# Mutating a minibinder against a head-tail connector protein

The target is a head-tail connector protein from Eubacteriales.

Target sequence: MELIDDAMQYAHAEESKDQVQPLFDAVYAYITNAIEEKDPEKNDNNPIFRLAVKMLFAQWYDDRSQEKGLSKLAFGLRAVIDQIQNGSGGDENAGG

Starting binder sequence: SEEEEEAEELAGILEGMLEYLRAVRDDEESEFSEVARDPRKRRRYATAYRTLRRRFPDYSDEEDVRAVLDIYARLLSA

This is the structural model for those sequences.
Amino acid sequence: MELIDDAMQYAHAEESKDQVQPLFDAVYAYITNAIEEKDPEKNDNNPIFRLAVKMLFAQWYDDRSQEKGLSKLAFGLRAVIDQIQNGSGGDENAGG
Amino acid sequence: SEEEEEAEELAGILEGMLEYLRAVRDDEESEFSEVARDPRKRRRYATAYRTLRRRFPDYSDEEDVRAVLDIYARLLSA
Repeated sequence: MELIDDAMQYAHAEESKDQVQPLFDAVYAYITNAIEEKDPEKNDNNPIFRLAVKMLFAQWYDDRSQEKGLSKLAFGLRAVIDQIQNGSGGDENAGG
Repeated sequence: SEEEEEAEELAGILEGMLEYLRAVRDDEESEFSEVARDPRKRRRYATAYRTLRRRFPDYSDEEDVRAVLDIYARLLSA
């Protein structure tokens, strides 16, 4: 099963794949940018990677349905992921 | 606020999963060895395991959730 199809089932999404593809692509990029493994075949078959993608997708999907855009929760997760990515030279300024 | 606490919990779960993914490159056995040798790392995985179980109890039938919980349980029992 393709990861996007699995993420849609996990989130209980009712839209078509084409409608959620941009959101899925954004989630996939956030997670892959936070890790060193770049091979999509390895990542798409790694259950920890798959769950991370599906969890974030479901969160952003629910926030989109509610607010028609990225939510304040997504900004909080973005700040944590940015800090992880920039850990060697990053800034701690994550005030809310 | 309850929304901020939920976001922090979710971020913590994601951080733990990303830390595992960065540590396990081609060989899960190296991470199992490091967890067995490092009490601080072991405690981090134990916290992640309990948090994931509490946060997603309804996902016990989800194959990926079950696989992740199994990986963490095996990692902690090594």

Every structure and outcome here comes from computation, not from an experiment.

## Mutant 1

Problem: Is L10->A/L14->D/R25->K predicted to compromise binding relative to the baseline, the best design so far and for now the starting binder?

Solution: Yes, predicted binding is badly compromised, and the mutant has no reliable placement. In the baseline, the binder's L10 and L14, both in helix 1, rest on the target's M55, with L14 also reaching A52 and L77. Alanine removes hydrophobic bulk and aspartate brings charge into a nonpolar patch, so either could be responsible.

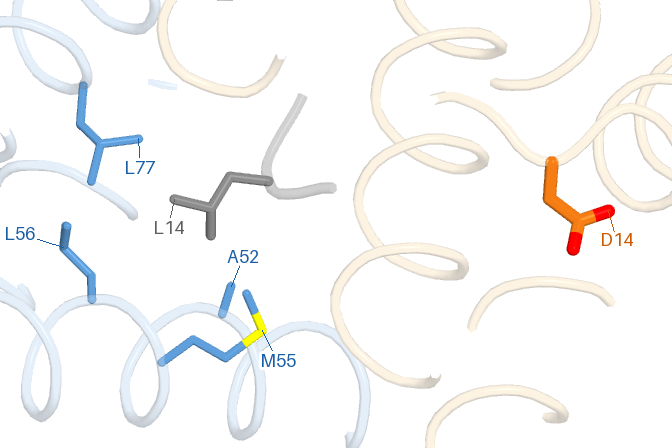
L14->D overlaid on the baseline pose, with the old side chain gray, the new one orange, and target residues A52, M55, L56 and L77 blue. Throughout, dashed lines are the polar contacts of just the one model drawn; a bond that most other predictions lack is treated as absent in the text.

## Mutant 2

Problem: Does L10->R/Y20->W/Y59->R enhance predicted binding?

Solution: No, it greatly reduces predicted binding, leaving the complex uncertain. Arginine replaces the leucine that meets the target's M55, and tryptophan enlarges the ring lying against the target's I48. The binder's loop residue Y59 has no regular partner, so charge at position 10 or crowding at 20 is the likelier cause.

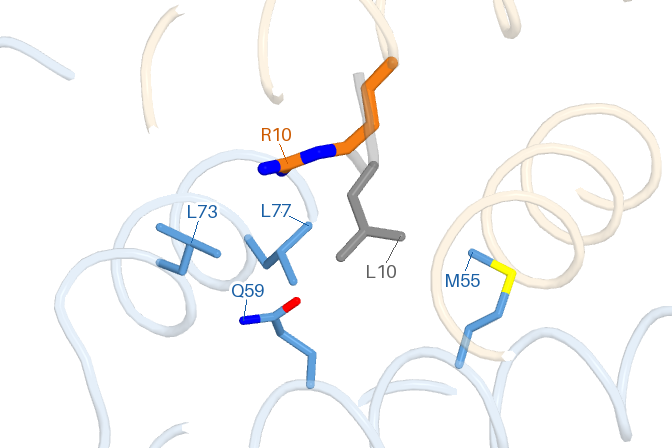
L10->R overlaid on the baseline pose, near target M55, Q59, L73 and L77.

## Mutant 3

Problem: How does predicted affinity change with I71->Y?

Solution: It falls steeply, and no dependable pose emerges. The binder's I71, in helix 4, sits against the target's I48. This mutation comes alone, so the loss belongs to it. Tyrosine's long, polar-tipped ring probably fits poorly where a compact aliphatic side chain serves.

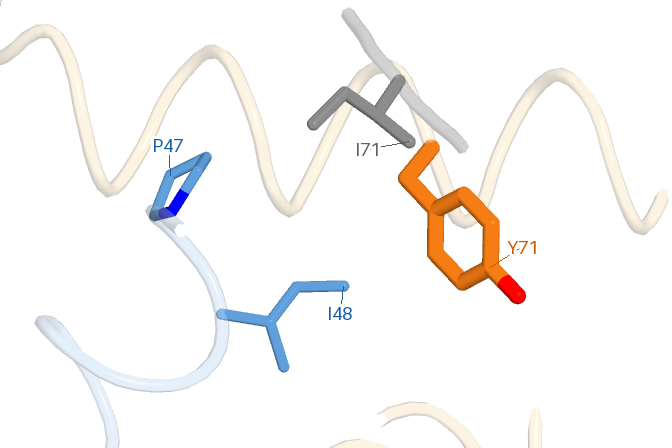
I71->Y with target P47 and I48.

## Mutant 4

Problem: Should I prioritize L14->I when choosing which binders to make?

Solution: Yes, predicted binding rises, and this mutant becomes the baseline. Isoleucine keeps leucine's contacts with the target's M55 and L77 but trades A52 for L56, while the binder's L18 loses touch with the target's A34. Size and hydrophobicity are conserved, which suggests that isoleucine's branching suits this patch better.

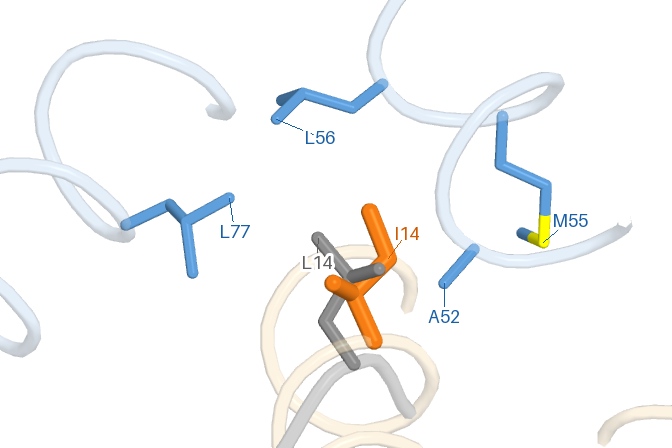
L14->I with target A52, M55, L56 and L77.

## Mutant 5

Problem: Does A7->S/E15->D/V68->L reduce predicted binding?

Solution: Yes, drastically, and the binder's position becomes unclear. In the baseline, A7 lies against the target's K72 and L73, E15 grazes its V80, and V68 in helix 4 nestles among its P47, I48 and L51. Leucine may overfill that space, though serine and aspartate could also weaken helix 1.

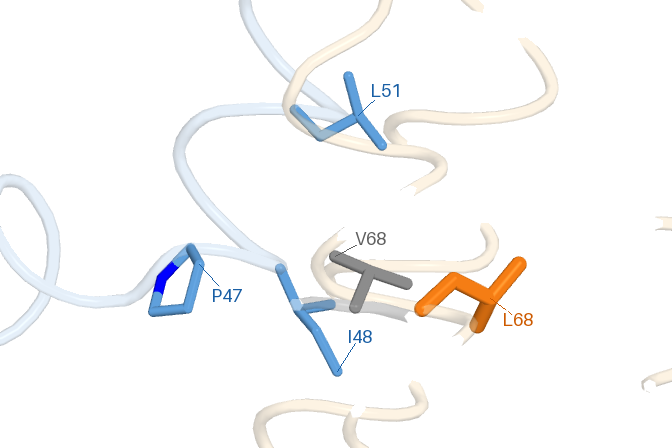
V68->L overlaid on the baseline pose, near target P47, I48 and L51.

## Mutant 6

Problem: Is A11->V/M17->Y/Y20->L expected to compromise binding?

Solution: Yes, predicted binding suffers severely, with no trustworthy complex. The binder's M17 fits against the target's I48, L51 and A52, and a rigid tyrosine may be too broad to replace it. The mutant also removes the Y20 ring from the target's I48 and enlarges A11, which only brushes the target's L73, so the blame cannot be assigned.

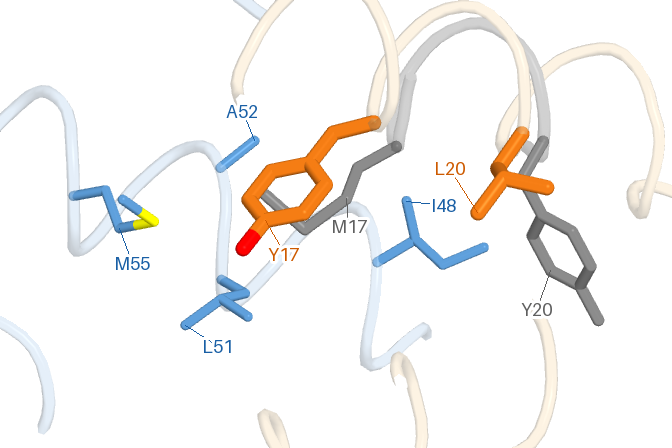
M17->Y/Y20->L with target I48, L51, A52 and M55.

## Mutant 7

Problem: Does L10->I/M17->L/R44->Q enhance predicted binding?

Solution: Yes, it does, and all three mutations enter the baseline. Position 10 moves from the target's L73, its partner in the outgoing baseline, to M55. L17 keeps methionine's contacts with the target's I48, L51 and A52, perhaps with less flexibility to surrender. Position 44, in helix 3, has no lasting contact before or after.

Elsewhere, the binder's L18 and L52 gain the target's A34 and L51 respectively, while its E4 and A7 leave the target's K72 and L73. Better seating of the hydrophobic face is plausible, but no single mutation can take the credit.

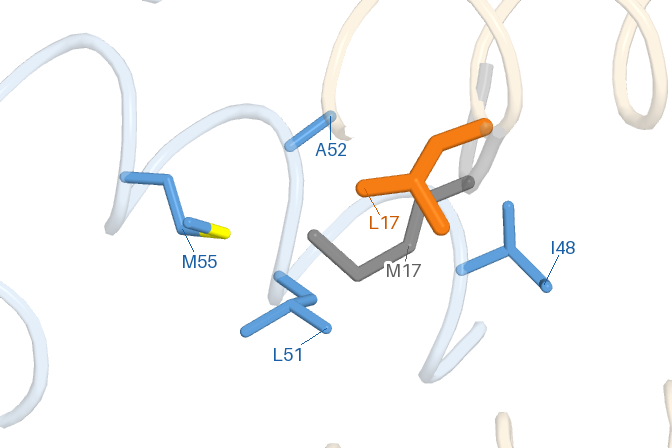
M17->L with target I48, L51, A52 and M55.

## Mutant 8

Problem: What happens to predicted affinity with E15->H/E19->A/D64->F?

Solution: It drops sharply, and the binder finds no convincing placement. Its D64, in helix 4, forms salt bridges with the target's R50 and K54, despite lying near the target's like-charged D6. Phenylalanine cannot make those ion pairs. This is the likeliest explanation, since the binder's E15 and E19 have no consistent partners.

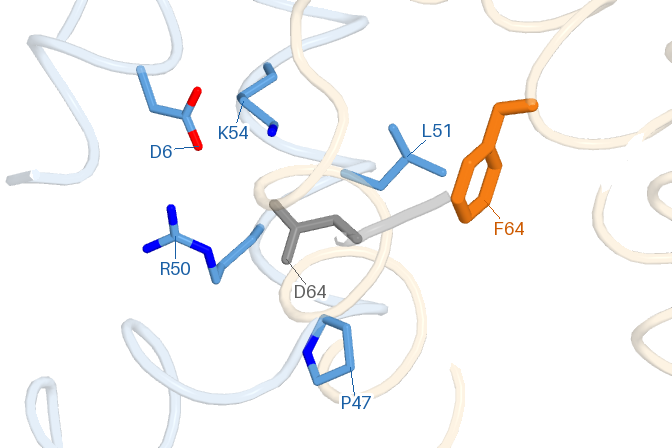
D64->F overlaid on the baseline pose, near target D6, P47, R50, L51 and K54.

## Mutant 9

Problem: Should I prioritize E4->W/A11->L/D64->I?

Solution: No, predicted binding falls a long way, and the pose is unresolved. The binder's E4 makes no steady contact, and A11 only skims the target's G76 and V80. Isoleucine at 64 again removes the charge that pairs with the target's R50 and K54, though the added bulk in helix 1 may also hurt.

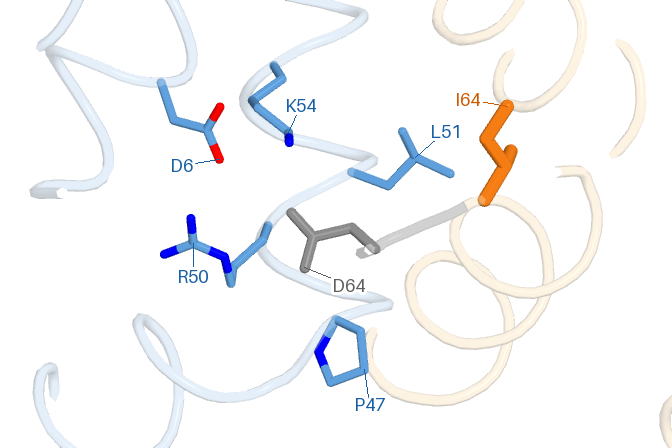
D64->I overlaid on the baseline pose, near target D6, P47, R50, L51 and K54.

## Mutant 10

Problem: Does I10->Y/R22->H/R25->E reduce predicted binding?

Solution: Yes, heavily, with no well-defined complex. Tyrosine adds bulk where I10 meets the target's M55. Histidine shortens R22, which lies along the target's A34 and I35 and hydrogen-bonds to the A34 backbone. Glutamate turns the salt bridge between the binder's R25 and the target's E36 into a likely repulsion. Any of these could contribute.

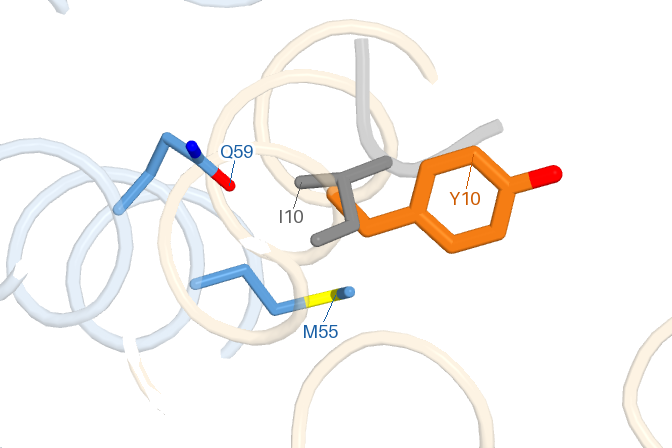
I10->Y overlaid on the baseline pose, near target M55 and Q59.

## Mutant 11

Problem: Is L17->F/E19->A/K41->E predicted to compromise binding?

Solution: Yes, predicted binding is much weaker, and the placement is unreliable. Of these binder residues, only L17 steadily touches the target, at I48, L51 and A52. Phenylalanine is hydrophobic too, so the suspected fault is its shape, although the other mutations could act indirectly.

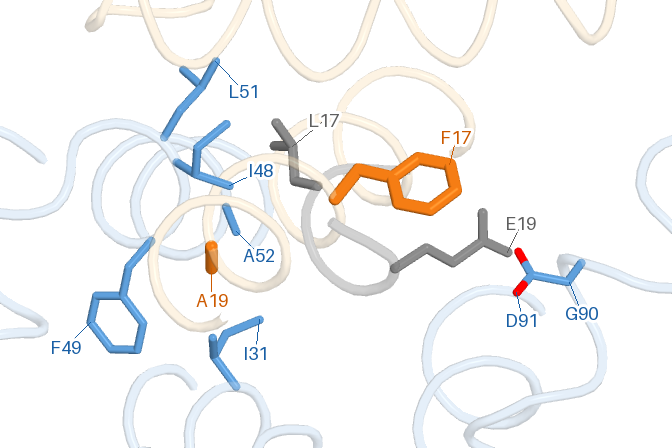
L17->F/E19->A overlaid on the baseline pose, with target residues including I48, F49, L51 and A52.

## Mutant 12

Problem: Does A11->Q enhance predicted binding?

Solution: No, predicted binding is essentially unaltered, and the baseline keeps alanine. A11 brushes the target's G76 and V80, whereas glutamine brushes its Q59. The backbone of the binder's A7 also gains a hydrogen bond to that Q59, without evident benefit. Position 11 appears peripheral enough to accept a longer polar side chain.

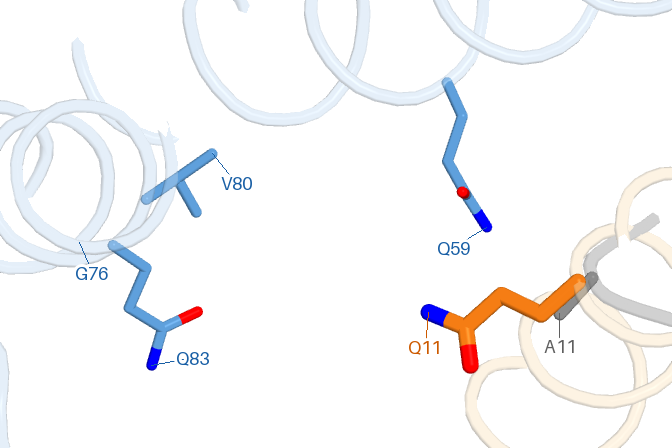
A11->Q with target Q59, G76, V80 and Q83.

## Mutant 13

Problem: How does predicted affinity respond to E4->D/L17->F/F56->I?

Solution: It plunges, and no credible pose remains. The binder's E4 has no regular partner, but its loop residue F56 rests on the target's Y10, and isoleucine gives up that aromatic pairing. L17->F recurs here with different companions, strengthening the suspicion that a ring fits badly against the target's I48, L51 and A52.

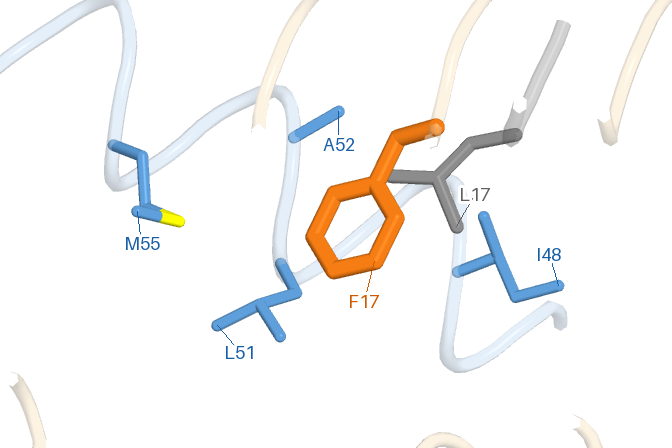
L17->F with target I48, L51, A52 and M55.

## Mutant 14

Problem: Should I prioritize D26->P/Y59->H/V68->T?

Solution: Yes, predicted binding rises, and all three mutations join the baseline. D26 has no steady contact, whereas proline touches the target's E37, removes a negative charge near it and may stiffen the loop. Threonine, close to valine in shape, keeps the target's I48 and L51 but releases P47. Position 59 still lacks a steady partner.

The binder's L18 loses its contact with the target's A34, and R22 loses its hydrogen bond to that residue's backbone, so neither seems essential. Which mutation supplies the gain is unresolved.

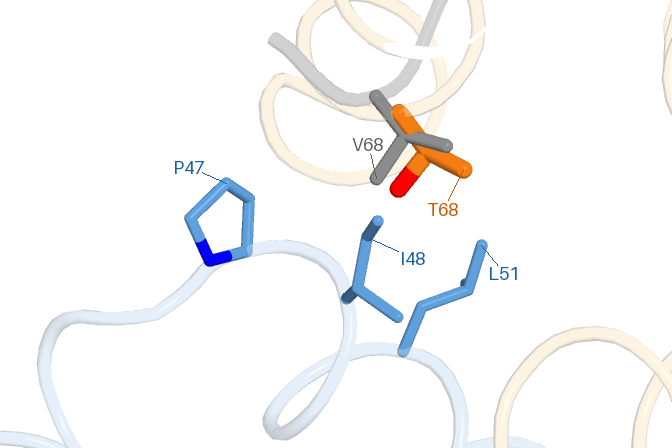
V68->T with target P47, I48 and L51.

## Mutant 15

Problem: Does L52->M/F56->L/T68->V reduce predicted binding?

Solution: Yes, by a wide margin, leaving the pose in doubt. In the baseline, L52 of helix 3 meets the target's L51, F56 grazes its Y10, and T68 lies against its I48 and L51. Valine works at 68 in earlier baselines, so the other mutations or the combination may be at fault. The contacts do not explain so large a loss.

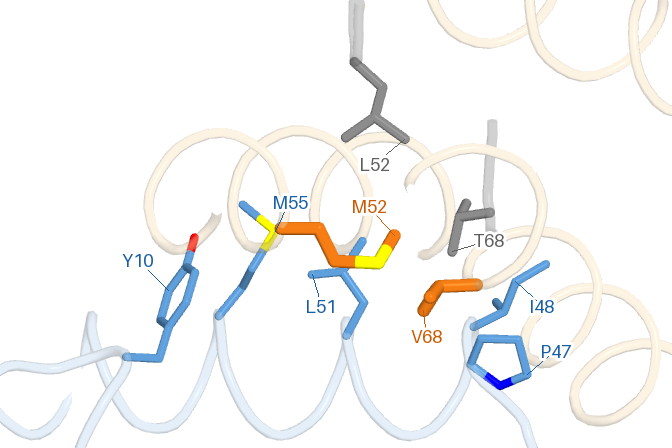
T68->V/L52->M overlaid on the baseline pose, near target Y10, P47, I48, L51 and M55.

## Mutant 16

Problem: Is I10->L/R25->G/A67->E expected to compromise binding?

Solution: Yes, predicted binding is strongly compromised, and the binder shifts on the target. Position 10 touches the target's Q59 both before and after, and position 67 likewise keeps the target's P47. Glycine gives up R25's glancing contacts with the target's E36 and E37, while the binder's R22 and P26 lose the target's A34 and E37 respectively. A looser loop, or a charge beside the target's P47, could account for the shift.

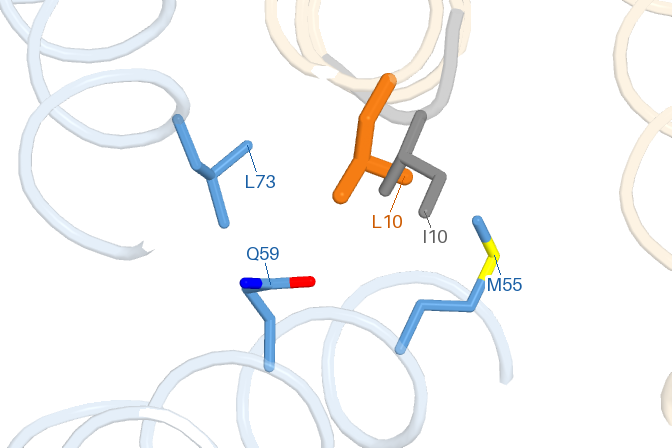
I10->L with target M55, Q59 and L73.

## Mutant 17

Problem: Does L52->Y/A67->V/Y72->W enhance predicted binding?

Solution: No, predicted binding is far lower, with no settled arrangement. Each mutation enlarges a binder side chain: L52 against the target's L51, A67 against its P47, and Y72 just within reach of its I48. Crowding at the interface or within the binder is a reasonable inference.

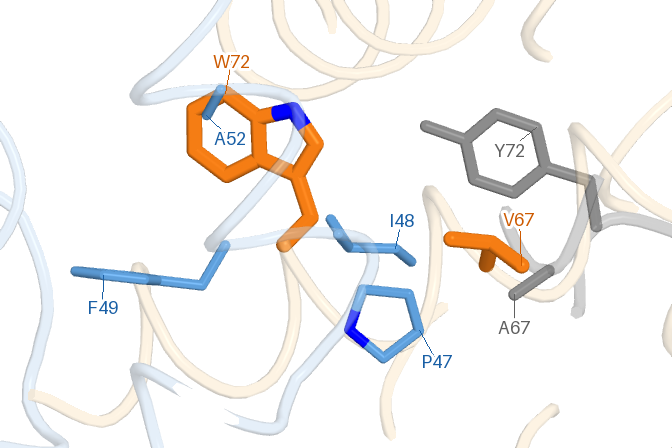
A67->V/Y72->W overlaid on the baseline pose, near target P47, I48, F49 and A52.

## Mutant 18

Problem: What change in predicted affinity follows E8->I/L17->W/D64->L?

Solution: It falls greatly, and the complex cannot be placed with assurance. The binder's E8 only skirts the target's A74. The other mutations repeat two suspect moves: a large ring against the target's I48, L51 and A52, and loss of the salt bridges to its R50 and K54. Either might suffice.

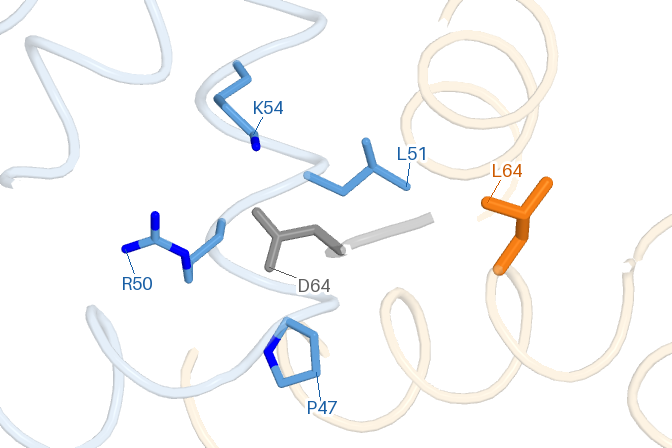
D64->L overlaid on the baseline pose, near target P47, R50, L51 and K54.

## What this target wants from a binder

The best design is mutant 14, which carries L10->I/L14->I/M17->L/D26->P/R44->Q/Y59->H/V68->T. It has a confidently modelled interface and is predicted to bind far better than the starting binder.

Final binder sequence: SEEEEEAEEIAGIIEGLLEYLRAVRPDEESEFSEVARDPRKRRQYATAYRTLRRRFPDHSDEEDVRATLDIYARLLSA

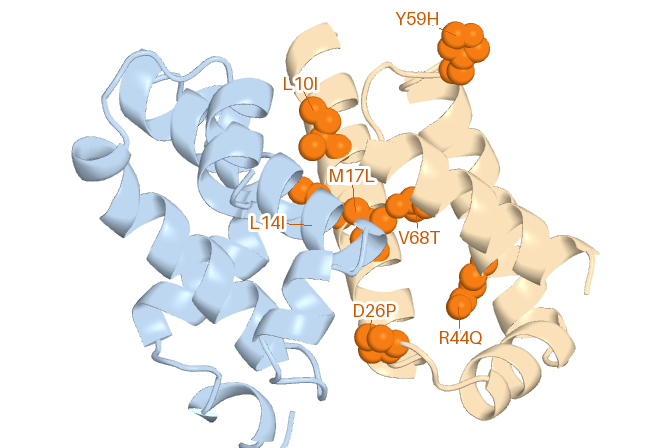
The whole final complex, with the target pale blue, the binder pale orange, and side chains that differ from the start as orange spheres.

The predictions favor a hydrophobic face of medium-sized aliphatic side chains on helix 1. The binder's I13 and I14 cover the target's M55, with I10 beside them on the target's Q59. The binder's L17 meets the target's I48, L51 and A52, while L18 and L21 extend the face to the target's I31, I35 and F49. Isoleucine at 14 is the only improvement traced to a single mutation.

Around the target's P47, I48 and L51, the predictions favor compact side chains on helix 4: alanine at 67, threonine or valine at 68, and isoleucine at 71, supported by the binder's Y20 and L52. They also favor keeping acidic residues opposite the target's basic ones, with the binder's D64 pairing with R50 and K54, and its E62 with K54. Proline at 26 suits the modelled contact with the target's E37, and position 11 tolerates glutamine.

The predictions disfavor tyrosine at 71 on direct evidence. They also argue against aromatic rings at 17, hydrophobic replacements for D64, and charges at 10 or 14, although those warnings rest on mutants carrying several mutations at once.